Mutating a minibinder against a Paraburkholderia DUF4279 domain

The target is a DUF4279 domain-containing protein from Paraburkholderia: MNNPATSACDETFVTLCVYPKSAEIFDSVDEFSLVPPTLTSDRNGVFAWFWSTQSSVASRDVGEHLKFIVNLVSQAQLQMATLEDIGCKCWLSCFWVSSTGNGGPGLEPDVIASLSTLNLPLYFDIYFAEQE

The starting design is an 80-residue minibinder: MELVGIYSREYYNKLTDEYYTLYKAIYRDEDGEYYAANISLPADKEFDEDRARAFARPIPEEEVDLFLDDFEERFEEYFR

The two are predicted to dock like this:
């Protein structure tokens, strides 16, 4: 499964990010999901729901985190299309960090196929150690 | 390019058992295109925007709106 480039990963996890359009939607989070968000935020009128794999998946293979999120959306009955229809902004964010400055996340075809069922953008938030 | 926003947070790396500061610096060029540099530094090392600029890469337009409009608050929650 892993190759030498993947072994450079110190930590990776995936977060489903949902930014409700307004306080009314934000206050109804329990009505939209059977699994509560890992974290909710309401700071200066910026509302967010986050479902993070960081505490749930102990893997440095990003594919395992993505498969977990796909299953979580199903288990939570989280209606992504409905959320987008009422104006929420939704995406997946992949945190990936390396202290060695090499490598990067890799996605196998079965992960890509599974992920496509969400119809969400996936963004990578990758950090490498600065080199001299 | 001109620095238009910078976010930082403390990060404990369980694999190395060390603390780092993770920086995301947002830049904008003369044509209005945005770039981001994501840098991990040891906790006692200061951020250098001129050096970070060399690592800046184009940032998707979708992320620009979210980072710049809600930069201070959402980055803190996002990186926790």
């Amino acid at each position: 499964m892993n190759n030498p480039a993947t072994s450079a990963c110190d930590e990776t996890f995936v977060t489903l990010c949902v930014y409700p359009k307004s306080a009314e939607i934000f206050d109804s989070v329990d009505e939209f999901s059977l699994v509560p968000p890992t974290l909710t935020s309401d700071r200066n009128g910026v509302f967010a729901w986050f479902w993070s794999t960081q505490s749930s998946v102990a893997s440095r293979d990003v594919g395992e985190h993505l498969k977990f999120i796909v299953n979580l959306v199903s288990q939570a009955q989280l209606q992504m299309a409905t959320l987008e229809d009422i104006g929420c902004k939704c995406w997946l964010s992949c945190f990936w960090v390396s202290s060695t400055g090499n490598g990067g996340p890799g996605l196998e075809p079965d992960v890509i196929a599974s992920l496509s069922t969400l119809n969400l953008p996936l963004y990578f938030d990758i950090y490498f150690a600065e080199q001299e | 390019m001109e620095l238009v926003g910078i976010y930082s947070r403390e990060y404990y790396n369980k694999l190395t058992d060390e603390y780092y500061t993770l920086y995301k610096a947002i830049y904008r060029d003369e044509d209005g295109e945005y770039y981001a540099a994501n840098i991990s530094l040891p906790a006692d090392k200061e951020f250098d925007e001129d050096r970070a600029r060399a690592f800046a890469r184009p940032i998707p337009e979708e992320e620009v709106d979210l980072f710049l409009d809600d930069f201070e608050e959402r980055f803190e929650e996002y990186f926790r």

The site consists mostly of target strands. It presents a hydrophobic patch of F95, V97 and Y127, further aromatics at Y19, W91 and Y123, acids at D10, E11, D125 and E130, and bases at R43, R60 and K89. The binder meets it with three strands, two helices and several loops, including its C-terminal tail. All structures and changes in binding described here are computational predictions, with no measurement to confirm them. Each trial mutates the working design, the best so far, and is compared with it.

Trial 1 is L22W+F55H. Binder L22, on strand 2, rests against target F95 and Y127, and F55, on helix 1, against target E130. The variant is a poorer predicted binder. It has no reliable pose, so its contacts cannot be read. Tryptophan may be too bulky between the target's rings, though the histidine could also contribute.

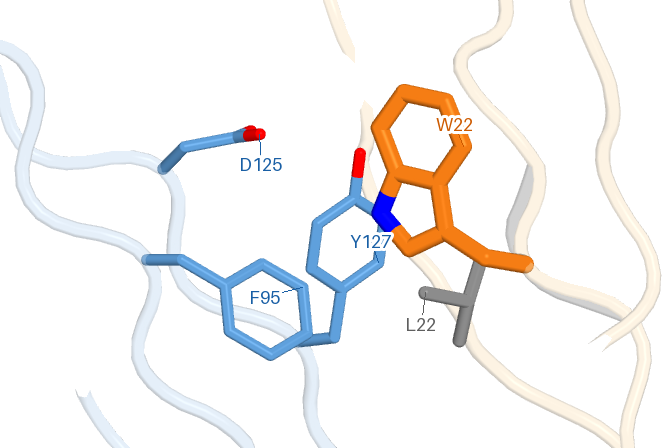
L22W overlaid on the earlier pose near target F95, D125 and Y127, with the old side chain gray, the new one orange and target residues blue. These views use one predicted model apiece and draw its polar contacts as dashes; the description keeps to bonds found in a majority of the models.

Trial 2, L15H+N38Q, changes a loop leucine lying on target D10 and a strand 3 asparagine that hydrogen-bonds to target D125 and the I126 backbone while touching Y127. The predicted effect is strongly negative, and no pose is trustworthy. Glutamine keeps the amide but adds a methylene, which could put it out of register with those partners.

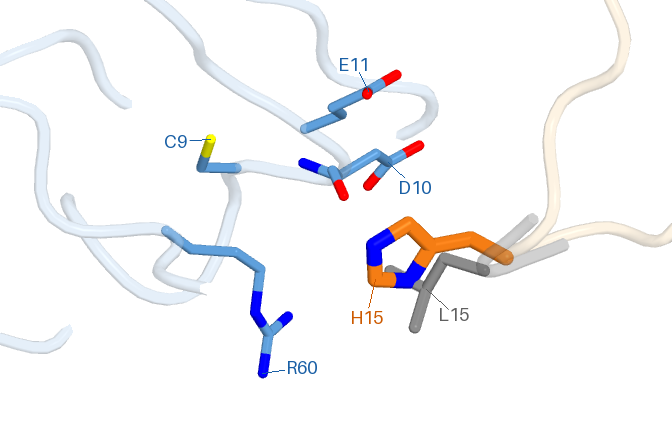
L15H overlaid on the earlier pose, beside target C9, D10, E11 and R60.

In trial 3, Y20H+E77R, the strand 2 tyrosine only grazes target S99, while the tail glutamate packs against target S41, R43 and F50 and forms a salt bridge with R43. The modelled interaction gets weaker. The pose is uncertain, but replacing an ion pair with neighbouring positive charges is a plausible cost.

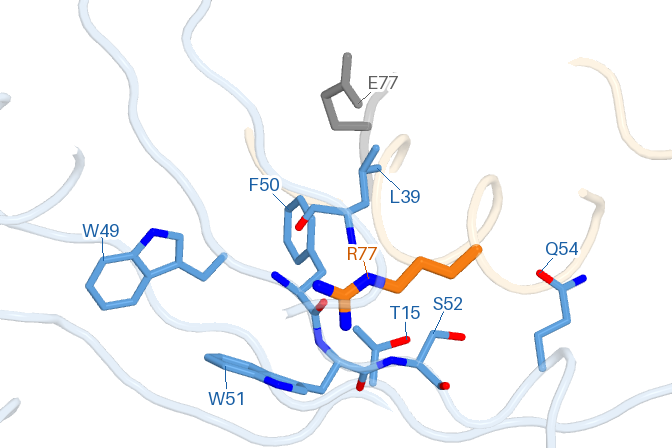
E77R overlaid on the earlier pose, with target residues including T15, L39 and F50.

Trial 4 is Y11W+Y23F+E63Q. Binder Y11, on strand 1, hydrogen-bonds to target E11 and covers F95 and V97. Y23 brushes target Y127, and E63, on helix 2, lies against target Y123. This is a better predicted binder and becomes the working design. W11 keeps the bond to E11 and packs on D10 and V97, Q63 reaches W91 as well as Y123, and F23 remains marginal. The indole offers a broad face plus a hydrogen-bond donor, and a neutral amide may suit aromatic neighbours better than a carboxylate, but the credit is shared. The gain comes despite binder E77 losing its contacts, including the salt bridge.

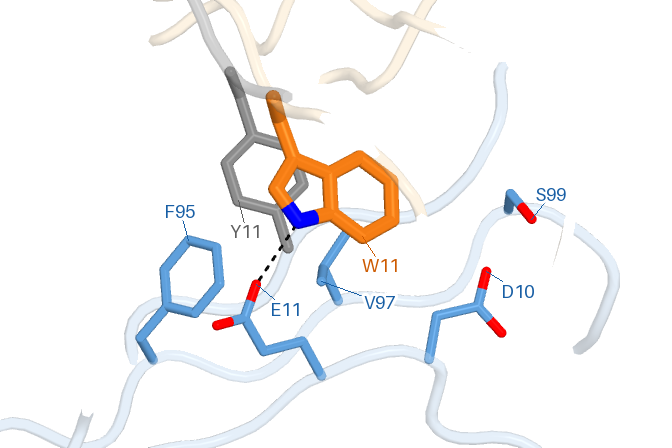
Y11W among target D10, E11, F95, V97 and S99.

Trial 5, N38E+D48E, alters the asparagine bonded to target D125 and I126, along with a loop aspartate that has no lasting contact. It is expected to reduce affinity sharply, and the binder cannot be placed with confidence. Glutamate lacks the amide's donor hydrogens and would bring negative charge up to D125. Both replacements of N38 lengthen it, suggesting that reach matters, although neither is tested alone.

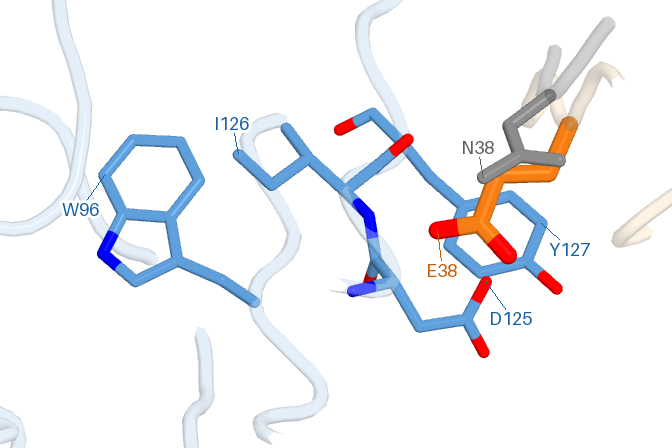
N38E overlaid on the earlier pose, next to target W96, D125, I126 and Y127.

Trial 6 is L15K+F55R. Binder L15 now touches target D10 and R60, and F55 has no steady partner. The modelled interaction gets stronger, and both mutations are carried forward. K15 forms a salt bridge with D10, despite the like charge of R60 nearby, while R55 makes no steady contact yet. The pose shifts: binder W11 reaches target A129, binder E18 and Y20 bond to target Q131, and binder N13 lets go of D10. The new ion pair is the likeliest reason, but it is not isolated.

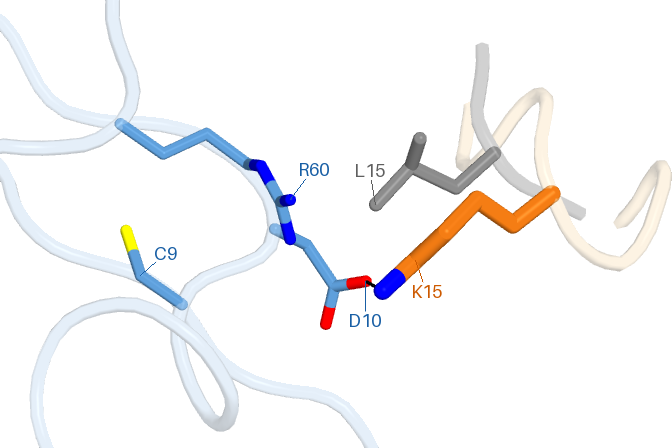
L15K with target C9, D10 and R60.

Trial 7, L22P+F67L, replaces the leucine on target F95 and Y127 and a loop phenylalanine without stable target contact. The pair is predicted to be highly deleterious and yields no dependable pose. Proline has no backbone NH and fits poorly in a strand, so it probably disturbs the binder's sheet as well as the packing.

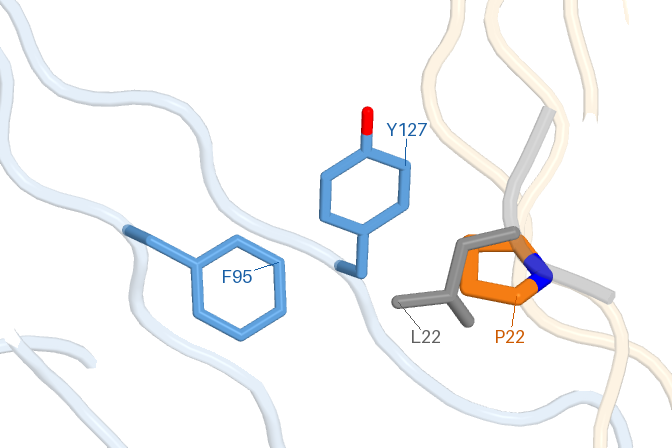
L22P beside target F95 and Y127.

In trial 8, K24F+L66M, the strand 2 lysine starts in a salt bridge with target D125, and the helix 2 leucine sits on target Y19 and W91. The predicted effect is negative. F24 only skims D125 and Y127, and M66 keeps W91 but trades Y19 for K89. In the shifted pose, binder D70 picks up Y19 and binder P60 leaves target Y123. Depriving D125 of its counter-charge seems a likely cost.

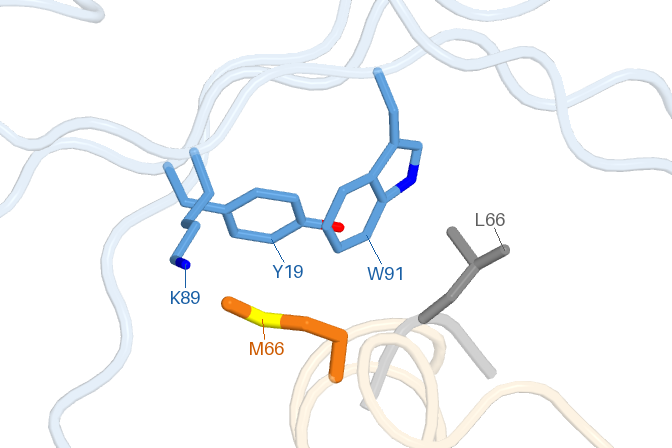
L66M near target Y19, K89 and W91, with the old binder superposed on the new pose.

Trial 9 is S40L+E62I. Binder S40, on strand 3, hydrogen-bonds to the target F128 backbone and touches A129, while E62, on helix 2, rests on target W91. The pair is expected to enhance affinity and joins the working design. L40 spreads across target V97, S99, Y127, F128 and A129, and I62 contacts K89, W91 and Y123. Both put an aliphatic group against largely nonpolar surface, so either or both could account for the gain. The pose moves again, bringing binder N13 back to target D10, while binder R9, W11 and E18 lose target F95, A129 and Q131 respectively.

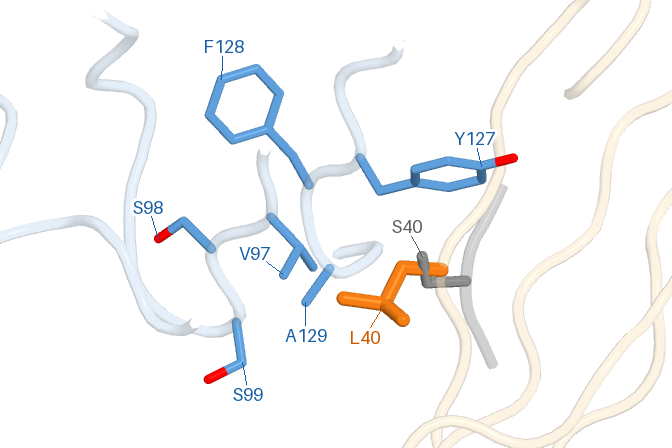
S40L with target V97, S98, S99, Y127, F128 and A129.

Trial 10 is Q63M+E73N+R74N. Binder Q63 packs on target W91; in the tail, E73 has no regular contact and R74 just reaches target R43. The result is a poorer predicted binder. M63 and N74 find no steady partner, and N73 grazes R43. As the pose shifts, binder P60 loses target Y123, and binder I62 and D65 lose target K89. A less well seated helix 2 may be the cause.

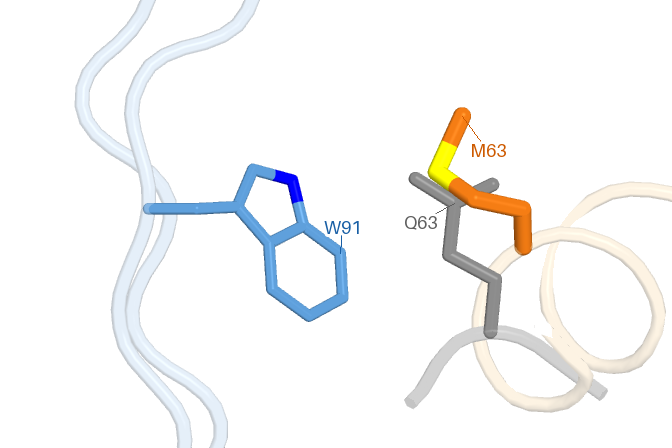
Q63M near target W91, with the old binder superposed on the new pose.

Trial 11, Y20F+L66N+Y78V, changes the tyrosine on target S99, the leucine on target Y19 and W91, and a tail tyrosine that touches target V46 and bonds to Y19 through its backbone. The modelled interaction weakens. F20 and N66 keep their partners, but V78 disengages. The pose shifts, moving binder Q63 from target W91 to Y123 and taking binder L40 off target Y127. Asparagine is probably a poorer match for aromatic rings than leucine, and valine may be too short to hold the tail.

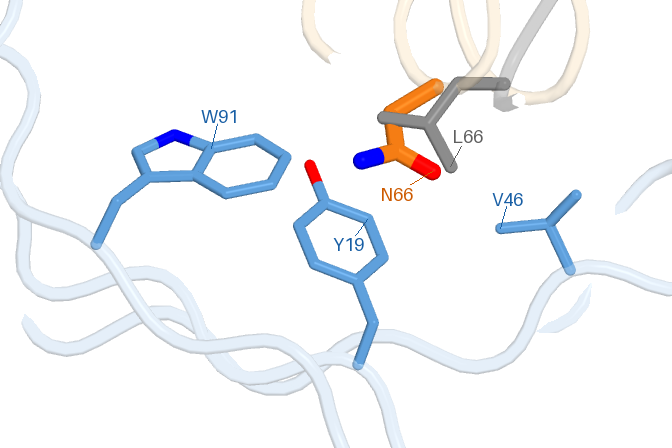
L66N with target Y19, V46 and W91.

Trial 12 is R55Y+L68R. In the current pose binder R55 forms a salt bridge with target E130, and loop residue L68 has no consistent contact. The change is predicted to be deleterious. Y55 packs on E130 without pairing its charge, and R68 brushes target N44. Binder L40 gains a backbone hydrogen bond to target F128 but loses Y127, and helix 2 sheds contacts. The missing ion pair is a reasonable explanation.

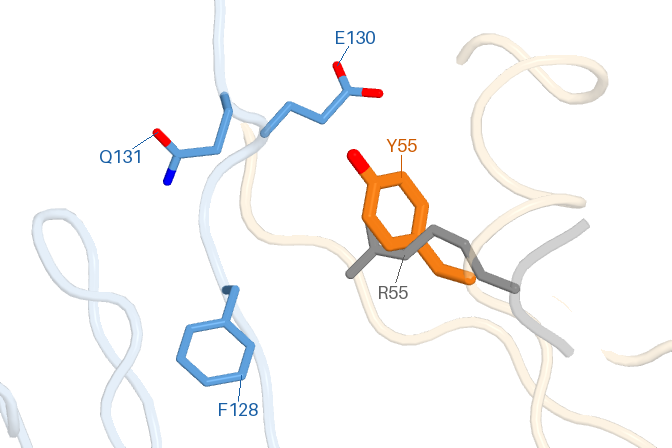
R55Y beside target F128, E130 and Q131.

In trial 13, F23P+Y78A, the strand 2 phenylalanine hardly reaches target Y127, while the tail tyrosine engages target Y19 and V46. The variant is a much poorer predicted binder. P23 remains marginal and A78 detaches. In the altered pose binder R9 gains target F95 and D125, but binder N13 and Y20 leave target S99. Proline may distort the strand carrying binder L22 and K24, adding to the cost of a truncated tail side chain.

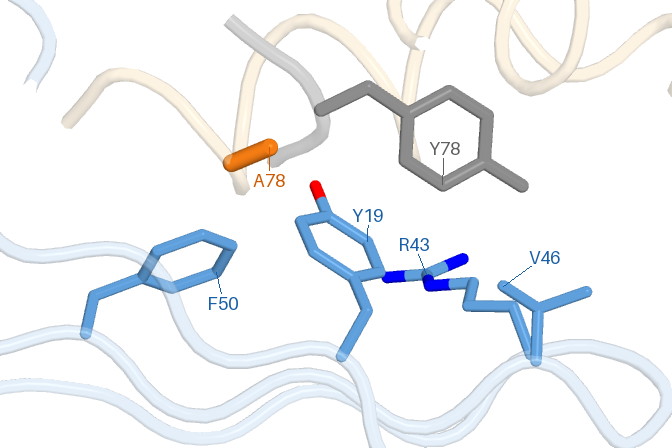
Y78A with target Y19, R43, V46 and F50.

Trial 14 is W11S+Y20E+L22I. Binder W11 engages target D10, E11 and V97, Y20 touches target S99, and L22 lies on target F95 and Y127. The modelled interaction gets far weaker. S11 barely reaches E11 and F95, E20 sits close to the like-charged D10, and I22 retains both aromatic partners. Binder L40 also loses Y127, and the tail loosens. The missing indole and the charge repulsion look more damaging than the isoleucine, though they cannot be separated.

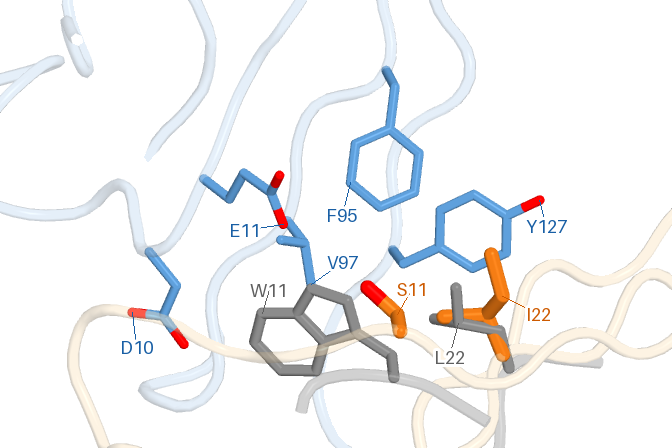
W11S and L22I with target D10, E11, F95, V97 and Y127.

Trial 15 is D65K+E77T+F79D. Binder D65, on helix 2, pairs with target K89. E77 now touches target S41 and R43 and bonds to Y19 through its backbone, and F79 skims target Y19, S93 and D125. The mutations are expected to reduce affinity. None of the new residues holds a steady contact, and binder L40, P60 and I62 each lose some packing. Reversing the charge opposite K89 could push helix 2 away, and the tail changes may contribute.

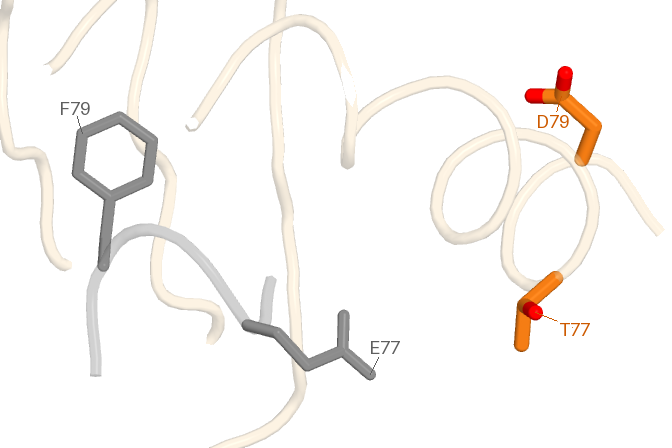
E77T and F79D, with the old binder superposed on the new pose and no target residue near enough to draw.

Trial 16 is Y20H+I62Y+Q63M. Binder Y20 rests on target S99, I62 on target K89, W91 and Y123, and Q63 on W91. The predicted effect is strongly negative. H20 almost loses S99, Y62 keeps W91 and Y123 and hydrogen-bonds to the latter, and M63 moves to Y123. The pose shifts, forming a salt bridge from binder E72 to target R43 but breaking helix 2's contacts with K89. The larger ring may displace the helix, though Y20H and Q63M have each appeared in a weaker predicted binder already.

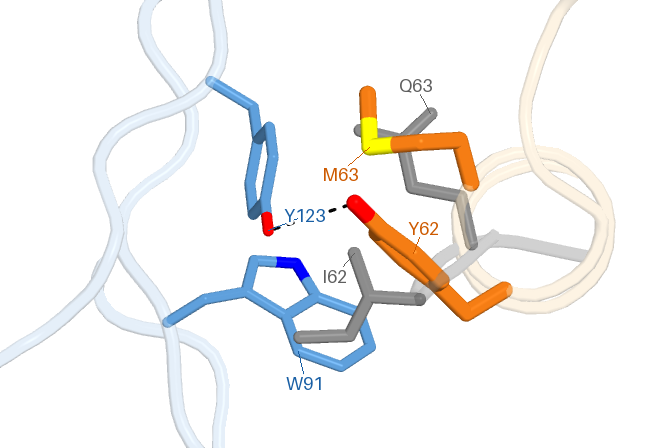
I62Y and Q63M near target W91 and Y123, with the old binder superposed on the new pose.

Trial 17, R9K+L22N+R51K, changes a strand 1 arginine grazing target F95, the leucine on target F95 and Y127, and a helix 1 arginine paired with target E130. It is expected to reduce affinity greatly. K9 has no steady contact, N22 keeps only Y127, and K51 scarcely reaches E130. A polar amide probably suits the aromatic patch poorly, and the shorter lysine evidently preserves the charge without the salt bridge.

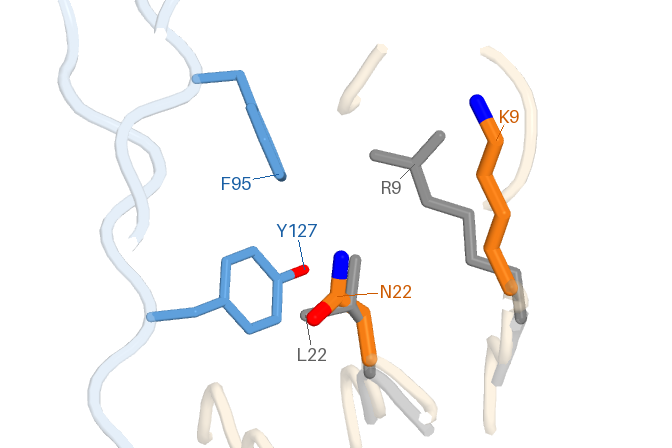
L22N and R9K with target F95 and Y127.

Trial 18 is K15R+F23L+E77D. Binder K15 pairs with target D10, touches R60 and bonds to the C9 backbone. F23 grazes target Y127, and E77 contacts target Y19, S41 and R43. The combination is predicted to be neutral, and the working design stays. R15 keeps the salt bridge but not the C9 bond, L23 remains peripheral, and D77 moves to target L39 and F50. Binder L40 gains a backbone bond to target F128, while binder D65 and Y78 lose their contacts. Those contacts therefore seem dispensable here, unless the gains offset them.

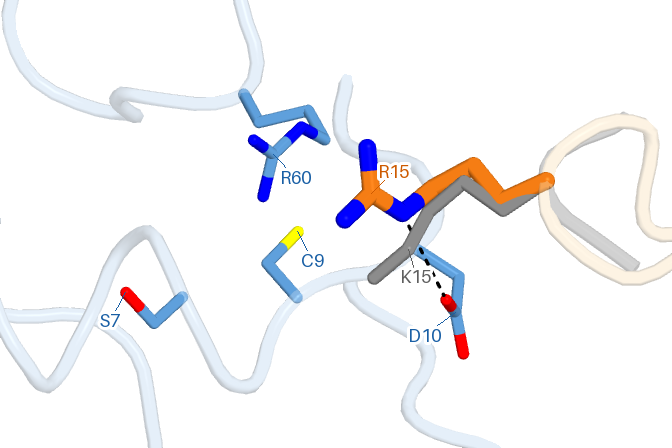
K15R with target S7, C9, D10 and R60.

The best design comes from trial 9 and carries Y11W+L15K+Y23F+S40L+F55R+E62I+E63Q. It is a far better predicted binder than the start, with a confidently modelled interface: MELVGIYSREWYNKKTDEYYTLFKAIYRDEDGEYYAANILLPADKEFDEDRARARARPIPEIQVDLFLDDFEERFEEYFR

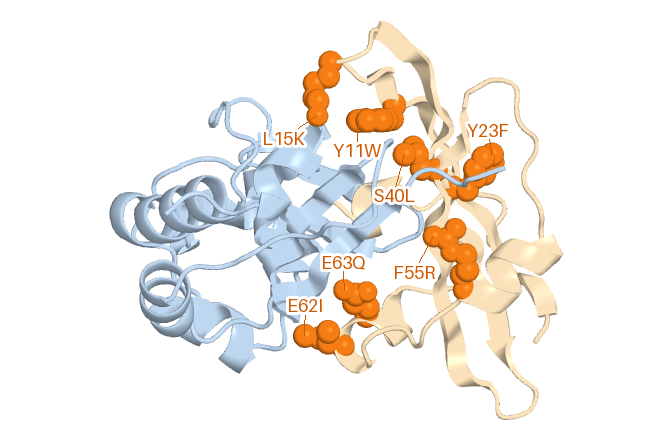
The final complex, with the target pale blue, the binder pale orange and side chains that differ from the start as orange spheres.

Since mutations always come in groups, the preferences at single positions are inferences. The predictions favor covering the target's F95, V97 and Y127 patch with tryptophan at binder position 11 and leucines at 22 and 40. On helix 2 they favor aliphatic I62 and L66 and neutral Q63 against the target's W91 region. Around these, the target's acids want complementary binder residues: lysine or arginine at 15 for D10, K24 and the short amide of N38 for D125, and arginines at 51 and 55 for E130. Binder Y20 on target S99 and Y78 in the tail are best retained, and an acid suits 65 and 77, although those tail and D65 contacts come and go. The predictions argue against prolines in strand 2, longer side chains at 38, very bulky or polar ones at 22, a small one at 11, and like charges facing target D10, D125, R43 or K89.